# Mutations in an antibody Fv directed at a DUF4406 domain-containing protein

This site on a DUF4406 domain-containing protein sets hydrophobic helical surface between an acidic patch and a basic one. A binder must cover that surface while compensating the charged and polar groups that it shields from water. Binding was never measured, and all structures and outcomes here come from computational prediction.

Target sequence: MKKAMLSQPMAGKTDEEIVATREKAIKVLEEKGYEVVNTLFTDEWYSTDAMKERGVVQIPLCFLAKSLENMSLCHAAYFCKGWENARGCKIEHDAAVAYGLDIIYEEA

Starting Fv: VH: QVQLVQSGAEVKKPGSSVKVSCKASGYTFTEYAISWVRQAPGQGLEWIGGIVPYDGSTNYNAKFQGRVTITVDKSTTTAYMELSSLRSEDTAVYFCARIEHDYRFVGSTVWGQGTTVTVSS VL: DIQMTQSPSSLSASVGDRVTITCKASQSIKERLAWYQQKPGKAPKFLIYAAVPNKSGVPDRFSGSGSGTDFTLTISSLQPEDFATYFCQQFRKYPYTFGQGTKLEIK

Folding the sequences together gives this model.
Amino acid sequence: MKKAMLSQPMAGKTDEEIVATREKAIKVLEEKGYEVVNTLFTDEWYSTDAMKERGVVQIPLCFLAKSLENMSLCHAAYFCKGWENARGCKIEHDAAVAYGLDIIYEEA
Amino acid sequence: QVQLVQSGAEVKKPGSSVKVSCKASGYTFTEYAISWVRQAPGQGLEWIGGIVPYDGSTNYNAKFQGRVTITVDKSTTTAYMELSSLRSEDTAVYFCARIEHDYRFVGSTVWGQGTTVTVSS
Amino acid sequence: DIQMTQSPSSLSASVGDRVTITCKASQSIKERLAWYQQKPGKAPKFLIYAAVPNKSGVPDRFSGSGSGTDFTLTISSLQPEDFATYFCQQFRKYPYTFGQGTKLEIK
Repeated sequence: MKKAMLSQPMAGKTDEEIVATREKAIKVLEEKGYEVVNTLFTDEWYSTDAMKERGVVQIPLCFLAKSLENMSLCHAAYFCKGWENARGCKIEHDAAVAYGLDIIYEEA
Repeated sequence: QVQLVQSGAEVKKPGSSVKVSCKASGYTFTEYAISWVRQAPGQGLEWIGGIVPYDGSTNYNAKFQGRVTITVDKSTTTAYMELSSLRSEDTAVYFCARIEHDYRFVGSTVWGQGTTVTVSS
Repeated sequence: DIQMTQSPSSLSASVGDRVTITCKASQSIKERLAWYQQKPGKAPKFLIYAAVPNKSGVPDRFSGSGSGTDFTLTISSLQPEDFATYFCQQFRKYPYTFGQGTKLEIK
């Protein structure tokens, strides 16, 4: 089964709004035959204490690095509306283009 | 250099309105939300509301709902907060702040210098 | 609304002391908390996220811990410039409420 990653802007959005956008995107991707790679960083390796212990200085960059690692598992990347206004999404988009992933955009 | 520069002090009469500006520079304006916070003399901080510049979506503290309007002008990278039907208890310093949202971490990482609004008869 | 309760509301301490300020949320806010320092007549200054290492420009003596409902800010060895009021703020749900503040005074 082909895998996809999800890239969504988060600035100014609540957790509920972020989850709702994610769930909508997952439904679209599953209808297209993709398995969505989880990009919510909830495991203990990404707890604040664990990151401090291994000397992480730039925590947002640490999350982006994991997002790019997840992208390496995927055939496609899905970009939610407003992605072009989010620093992390723009970097993920550049990577997806440069490395030849299939690019899917949320419809207007 | 990331900066938020606010408009000058205002003296207003009860029942009038005030519009405070917050000029952003040194970063991509549409990438970060802007919030407004006030502080009455000798008191703590009170969140008024915020706006996401790229889509214009707003959220307001219910205490101010119906009296506050937060807007942006993307062409001048400026946010505005307008508070109407002013009362003496609205006397405070009003701050704008840039909300930084990096995955699960959120904070108001850059603040304007504050705008003193005095409401007196 | 999520109520944020800071303690103590004020505190006297000496240079070199270790100080702990707490912030308690009325419901879980996960890690959605920030700490600020404010000096009289100035805007608040961002210090740290809940338990994240200091960003550039914040001294190593400032550290945070906690998740869920109970959070602490620790200053390991007070310096003269640390006498200020400290606030927490939650970003879990609108409105993004602040704690009442903790005023840290020189003894």

Binder residues are marked HC (heavy chain) or LC (light chain) and numbered sequentially along each chain. Each trial is compared with the parent, the best design at that point, which changes only where stated.

## Trial 1: tyrosine in place of HC Asp102

HC Asp102, in CDR-H3, rests against target Pro60 and forms a salt bridge with target Arg87. The mutant ranks about level with the parent. Tyrosine keeps the proline contact and hydrogen-bonds to the arginine, which may compensate for the lost charge pair.

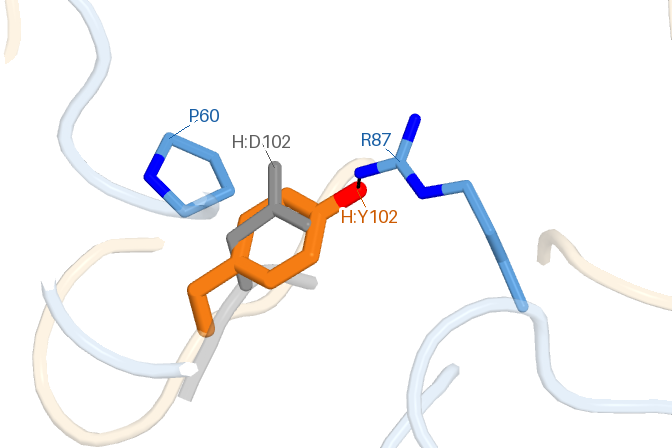
Tyrosine (orange) in place of HC Asp102 (gray), with target Pro60 and Arg87 in blue. Dashes in these pictures mark polar contacts in a single prediction; the description keeps to bonds found in a majority of the models.

## Trial 2: asparagine in place of HC Asp55, methionine in place of HC Glu100

HC Asp55 in CDR-H2 pairs with target Lys13, while HC Glu100 in CDR-H3 grazes target Arg87. This variant is predicted to bind far worse and cannot be placed reliably. Removing acids near basic target residues is a plausible cause, though the two effects are inseparable.

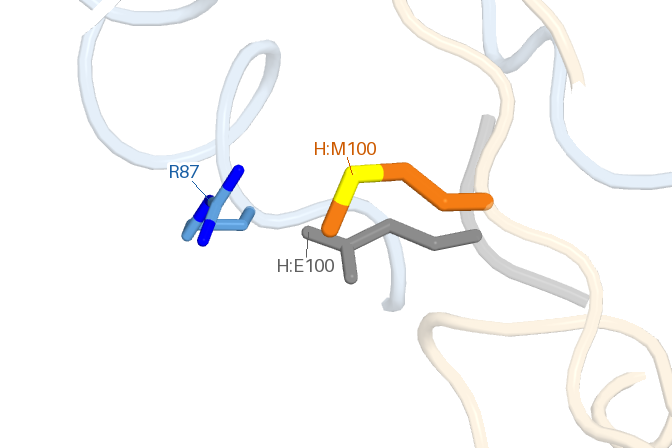
Methionine in place of HC Glu100, with target Arg87.

## Trial 3: alanine in place of HC Thr30, arginine in place of HC Glu31, asparagine in place of LC Tyr94

In CDR-H1, HC Thr30 hydrogen-bonds to target Asn85, and HC Glu31 pairs with target Lys90. LC Tyr94 in CDR-L3 bonds to the backbone of target Gly12. The combination ranks far lower, with no dependable pose. Charge reversal beside target Arg87 and Lys90 may contribute, as may lost hydrogen bonds.

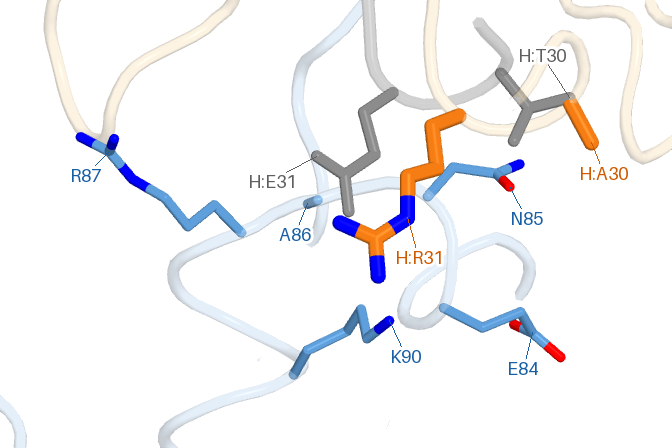
Arginine in place of HC Glu31 and alanine in place of HC Thr30, with target Asn85, Arg87 and Lys90.

## Trial 4: leucine in place of HC Asp102

The aspartate contacts target Pro60 and Arg87. Leucine is far inferior by the score, and its pose is uncertain. Since tyrosine is tolerated, the likely problem is that leucine offers the arginine neither a charge nor a hydrogen bond.

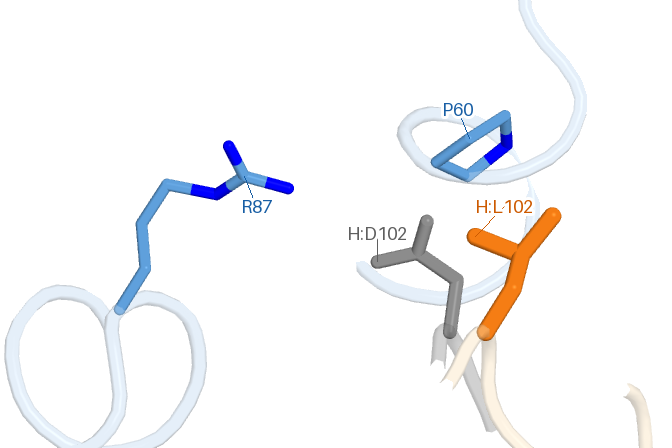
Leucine in place of HC Asp102, with target Pro60 and Arg87.

## Trial 5: arginine in place of LC Tyr94

LC Tyr94 hydrogen-bonds to the backbone of target Gly12 and lies against target Thr14. The mutant is predicted to bind better and becomes the parent. Arginine preserves both contacts and adds a salt bridge to target Glu17, probably improving the match to the acidic patch.

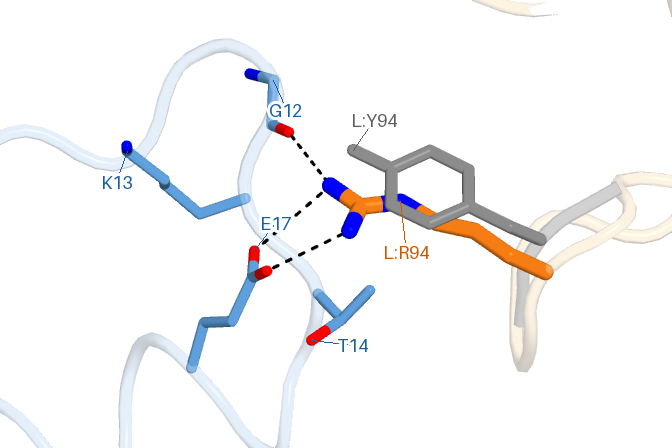
Arginine in place of LC Tyr94, with target Gly12, Thr14 and Glu17.

## Trial 6: glycine in place of HC Arg104, phenylalanine in place of LC Tyr96

HC Arg104 in CDR-H3 touches target Phe63 and bonds to the backbone of target Tyr46. LC Tyr96 in CDR-L3 skims target Thr14. The ranking is essentially unchanged. Glycine makes no lasting contact, while phenylalanine settles against the threonine, so the arginine seems dispensable or its loss is offset.

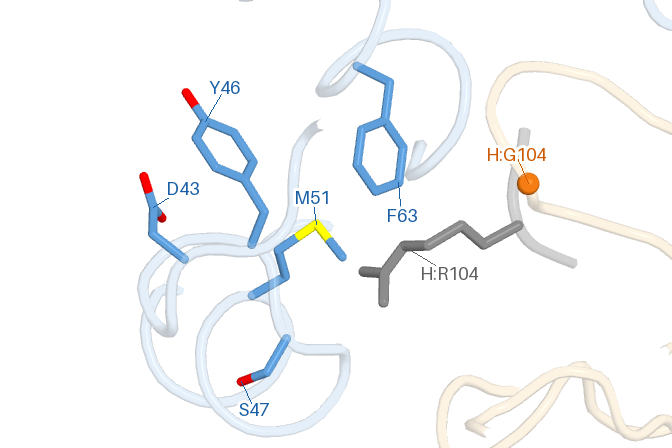
Glycine in place of HC Arg104, with target Tyr46 and Phe63.

## Trial 7: lysine in place of both HC Tyr54 and LC Val52

HC Tyr54 in CDR-H2 covers target Pro9, Gly82 and Asn85, and LC Val52 in CDR-L2 meets target Thr48 and Ile59. The pair ranks far worse, without a trustworthy pose. Either lysine could be costly by bringing charge into a closely packed contact.

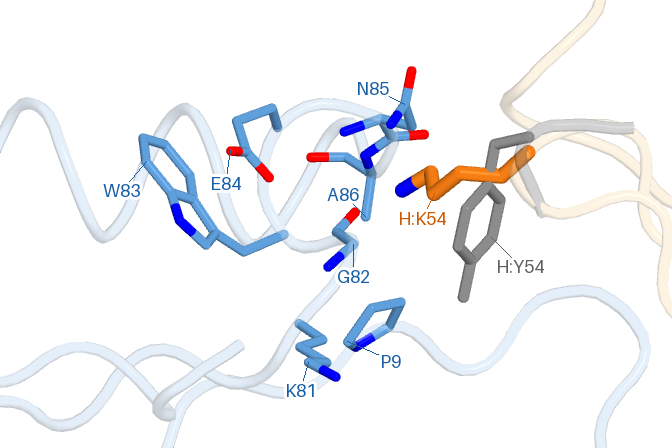
Lysine in place of HC Tyr54, overlaid on the parent's pose, with target Pro9, Gly82 and Asn85.

## Trial 8: glutamate in place of HC Gly107

HC Gly107 in CDR-H3 has no persistent target contact. Glutamate is superior by the score and is carried forward. It reaches target Pro60, while HC His101 loses its contacts with target Met10. Added packing and a negative charge in the neighborhood of target Arg87 may explain the gain.

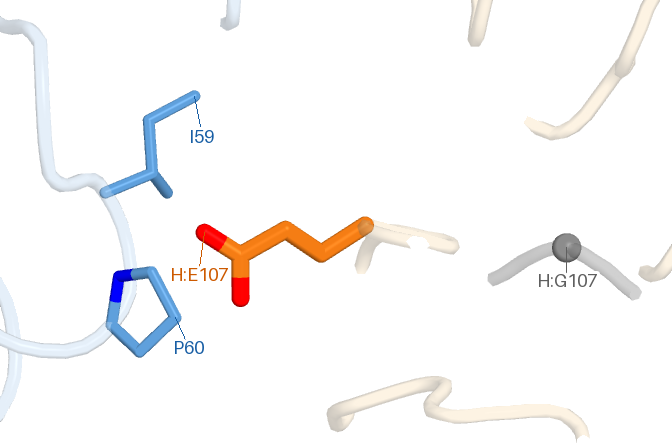
Glutamate in place of HC Gly107, with target Ile59 and Pro60 and the earlier binder overlaid on the new pose.

## Trial 9: phenylalanine in place of LC Tyr96

The tyrosine only brushes target Thr14. Predicted binding stays about the same. Phenylalanine makes an equally marginal contact, suggesting that the hydroxyl matters little.

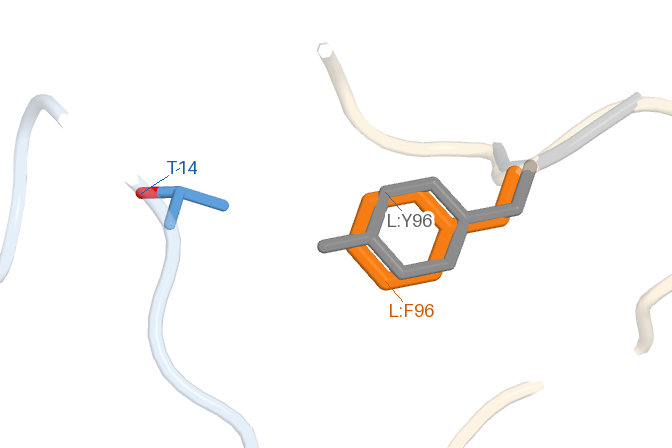
Phenylalanine in place of LC Tyr96, with target Thr14.

## Trial 10: glutamine in place of HC Arg104, leucine in place of LC Val52

HC Arg104 now bonds to the backbone of target Phe41 and touches target Phe63. LC Val52 meets target Thr48 and Ile59. The variant ranks lower. Glutamine merely grazes target Thr42, whereas leucine keeps the valine's partners. Because losing the arginine is tolerated in trial 6, the contacts do not clearly explain the decline.

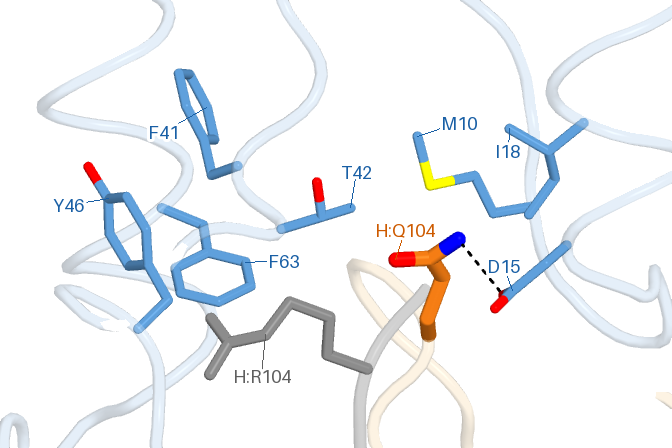
Glutamine in place of HC Arg104, with target Phe41, Thr42 and Phe63.

## Trial 11: isoleucine in place of HC Val52, glycine in place of HC Arg104

HC Val52 in CDR-H2 lies on target Gly12 and Lys13, and HC Arg104 contacts target Phe41 and Phe63. Together the mutations rank higher, and both are kept. Isoleucine retains the valine's partners, and glycine has no stable contact. HC Asp102 regains its salt bridge to target Arg87, and HC Tyr103 shifts onto target Pro60 and Phe63. Fuller packing or a reseated CDR-H3 could be responsible.

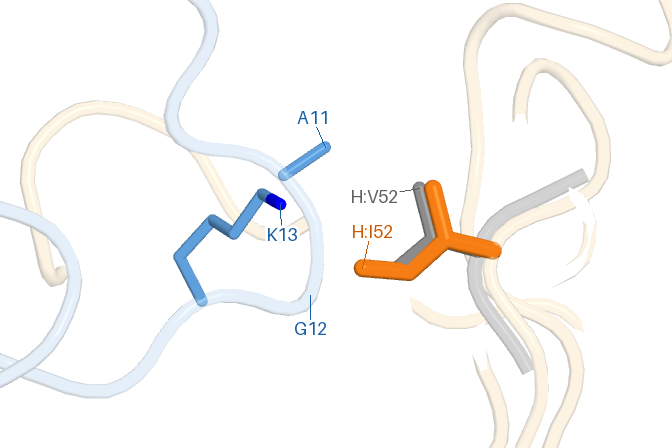
Isoleucine in place of HC Val52, with target Ala11, Gly12 and Lys13.

## Trial 12: glycine in place of both HC His101 and LC Ala51, isoleucine in place of LC Val52

HC His101 in CDR-H3 skims target Met10 through Lys13. In CDR-L2, LC Ala51 grazes target Lys52, and LC Val52 sits against target Lys52 and Ile59. Predicted to bind better, this variant becomes the parent. LC Gly51 forms a backbone hydrogen bond to target Lys52, and LC Ile52 additionally reaches target Thr48. HC Gly101 hardly meets the target, but HC Asp102 gains a bond to the backbone of target Gly88. A closer fit is plausible, though no single mutation can be credited.

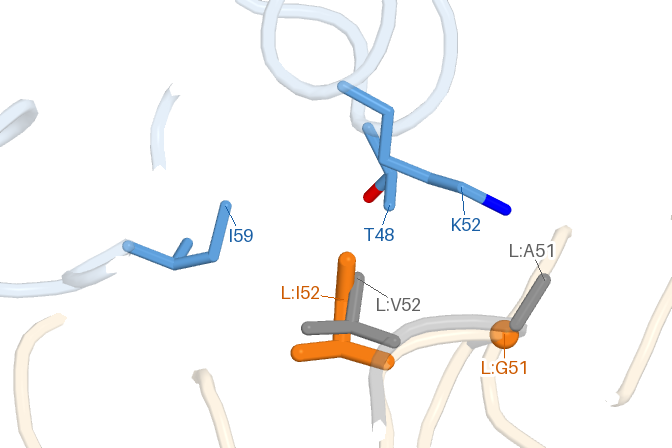
Isoleucine in place of LC Val52 and glycine in place of LC Ala51, with target Thr48, Lys52 and Ile59.

## Trial 13: leucine in place of LC Phe91, phenylalanine in place of LC Tyr96

In CDR-L3, LC Phe91 makes no lasting target contact and LC Tyr96 brushes target Thr14. The pair ranks better and is retained. Neither position gains contacts, but HC Tyr103 picks up target Met10 and Leu40. The effect is probably indirect, perhaps through packing between the chains. The neutral result of trial 9, on an earlier parent, points to leucine or the combination.

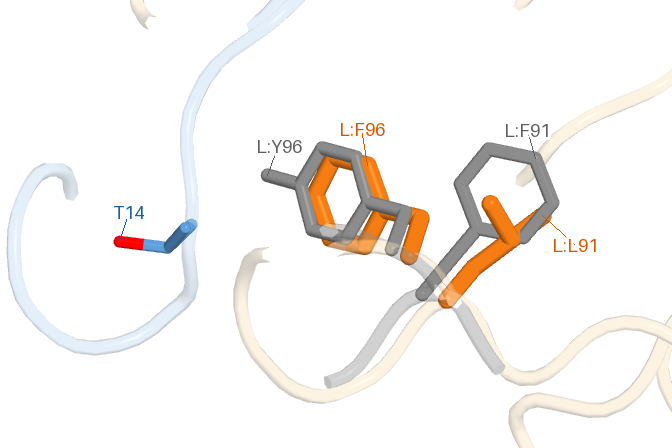
Leucine in place of LC Phe91 and phenylalanine in place of LC Tyr96, with target Thr14.

## Trial 14: valine in place of LC Ala50

The backbone of LC Ala50, in CDR-L2, hydrogen-bonds to target Lys52. Valine is inferior by the score. It trades that bond for contact with target Thr48, and HC Tyr103 loses target Met10 and Leu40. The branched side chain may nudge the binder out of position.

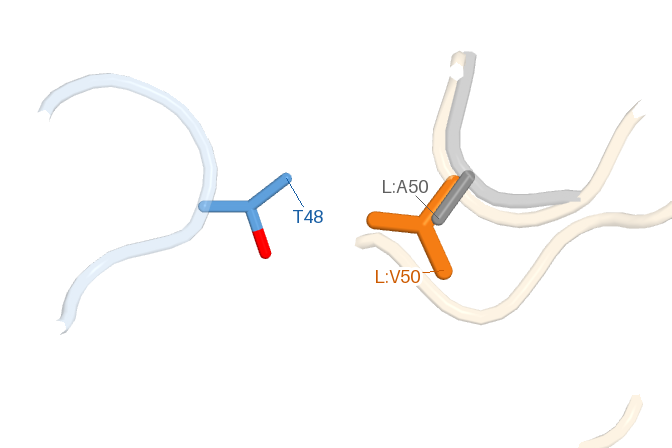
Valine in place of LC Ala50, with target Thr48.

## Trial 15: valine in place of HC Glu107, tyrosine in place of LC Arg94

HC Glu107 touches target Pro60 and by now pairs with target Arg87. LC Arg94 contacts target Gly12, Thr14 and Glu17. The variant is predicted to bind far worse. Valine makes no steady contact, and tyrosine keeps only the glycine and threonine contacts. The lost salt bridges probably account for the decline, in unknown shares.

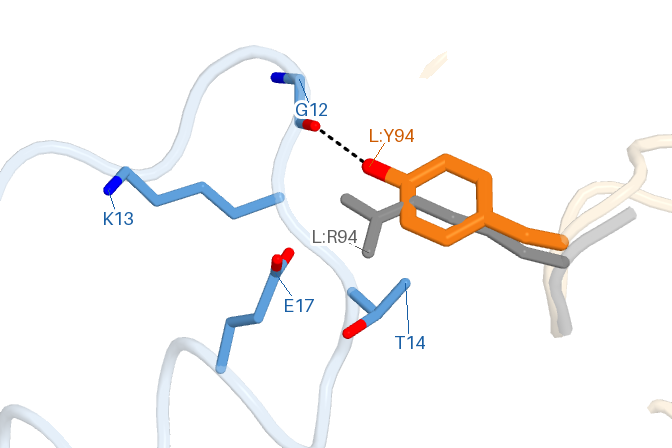
Tyrosine in place of LC Arg94, with target Gly12, Thr14 and Glu17.

## Trial 16: aspartate in place of HC Glu31, arginine in place of HC Glu107

These glutamates pair with target Lys90 and Arg87, respectively. The double mutant ranks far lower. HC Asp31 keeps its salt bridge, although neighboring HC Thr30 loses target Asn85. HC Arg107 puts positive charge beside target Arg87, making repulsion a likely cause, though it is not tested alone.

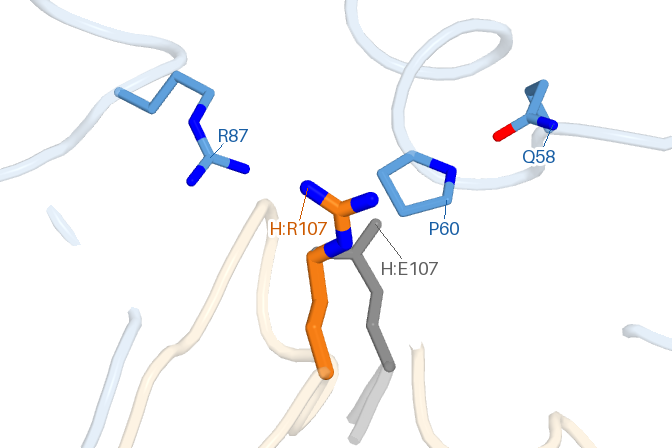
Arginine in place of HC Glu107, with target Gln58, Pro60 and Arg87.

## Trial 17: tryptophan in place of HC Glu100, leucine in place of HC Phe105

In CDR-H3, HC Glu100 now pairs with target Arg87, and HC Phe105 covers target Ile59 and Pro60. This combination ranks worse. Tryptophan gives up the salt bridge to lie on target Ala11 and Gly12, while leucine touches target Ile59, Pro60 and Phe63. Both the lost charge and altered loop packing could contribute.

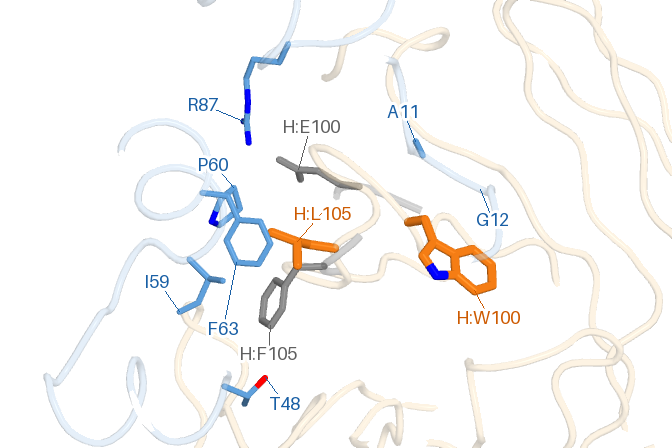
Tryptophan in place of HC Glu100 and leucine in place of HC Phe105, with target Ala11, Ile59, Pro60 and Arg87.

## Trial 18: leucine in place of HC Phe105

The phenyl ring rests on target Ile59 and Pro60. With leucine alone, the Fv is predicted to bind worse. Leucine exchanges target Ile59 for Phe63, and HC Asp102 loses target Pro60. A broad, flat ring appears to suit this surface better.

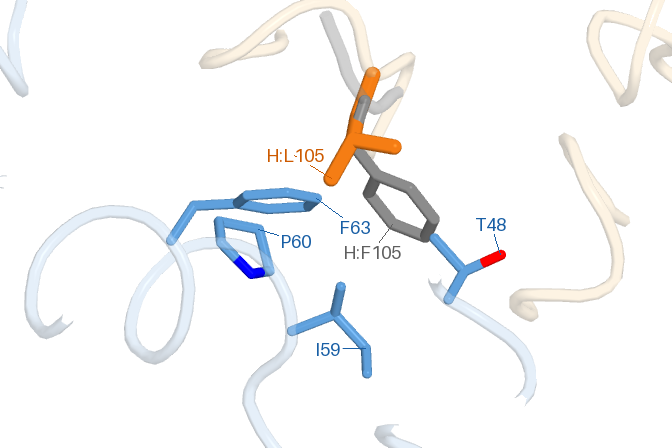
Leucine in place of HC Phe105, with target Ile59, Pro60 and Phe63.

## The resulting design and the target's preferences

The best design overall comes from trial 13. It ranks far higher than the start, and its interface is predicted with confidence. The mutations it carries are HC Ile52, Gly101, Gly104 and Glu107, and LC Gly51, Ile52, Leu91, Arg94 and Phe96.

Final Fv: VH: QVQLVQSGAEVKKPGSSVKVSCKASGYTFTEYAISWVRQAPGQGLEWIGGIIPYDGSTNYNAKFQGRVTITVDKSTTTAYMELSSLRSEDTAVYFCARIEGDYGFVESTVWGQGTTVTVSS VL: DIQMTQSPSSLSASVGDRVTITCKASQSIKERLAWYQQKPGKAPKFLIYAGIPNKSGVPDRFSGSGSGTDFTLTISSLQPEDFATYFCQQLRKRPFTFGQGTKLEIK

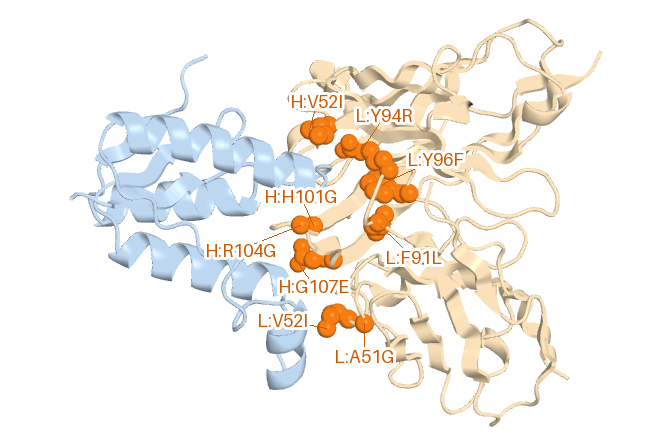
The whole final complex, with the target pale blue, the binder pale orange and side chains that differ from the start as orange spheres.

The predictions favor an aromatic center flanked by complementary charges. HC Tyr103, never mutated here, lies among target Met10, Leu40, Pro60, Phe63 and Leu64 and hydrogen-bonds to target Glu92. HC Phe105 covers target Ile59 and Pro60, while HC Tyr54 and the isoleucines at HC 52 and LC 52 extend the packing. On one flank, acids at HC 100, 102 and 107 surround target Arg87, and HC Glu31 pairs with target Lys90. On the other, basic residues at LC 30, 32, 92 and 94 meet target Asp15, Glu16 and Glu17.

The predictions also favor a small residue at LC 50 and accept glycine at HC 101, HC 104 and LC 51, although these glycines are tested only in combinations. They disfavor leucine at HC 102 or HC 105. Less certainly, because the evidence comes from combined mutations, they argue against lysine at the packing positions, removing the flanking salt bridges, and adding positive charge next to target Arg87 or Lys90.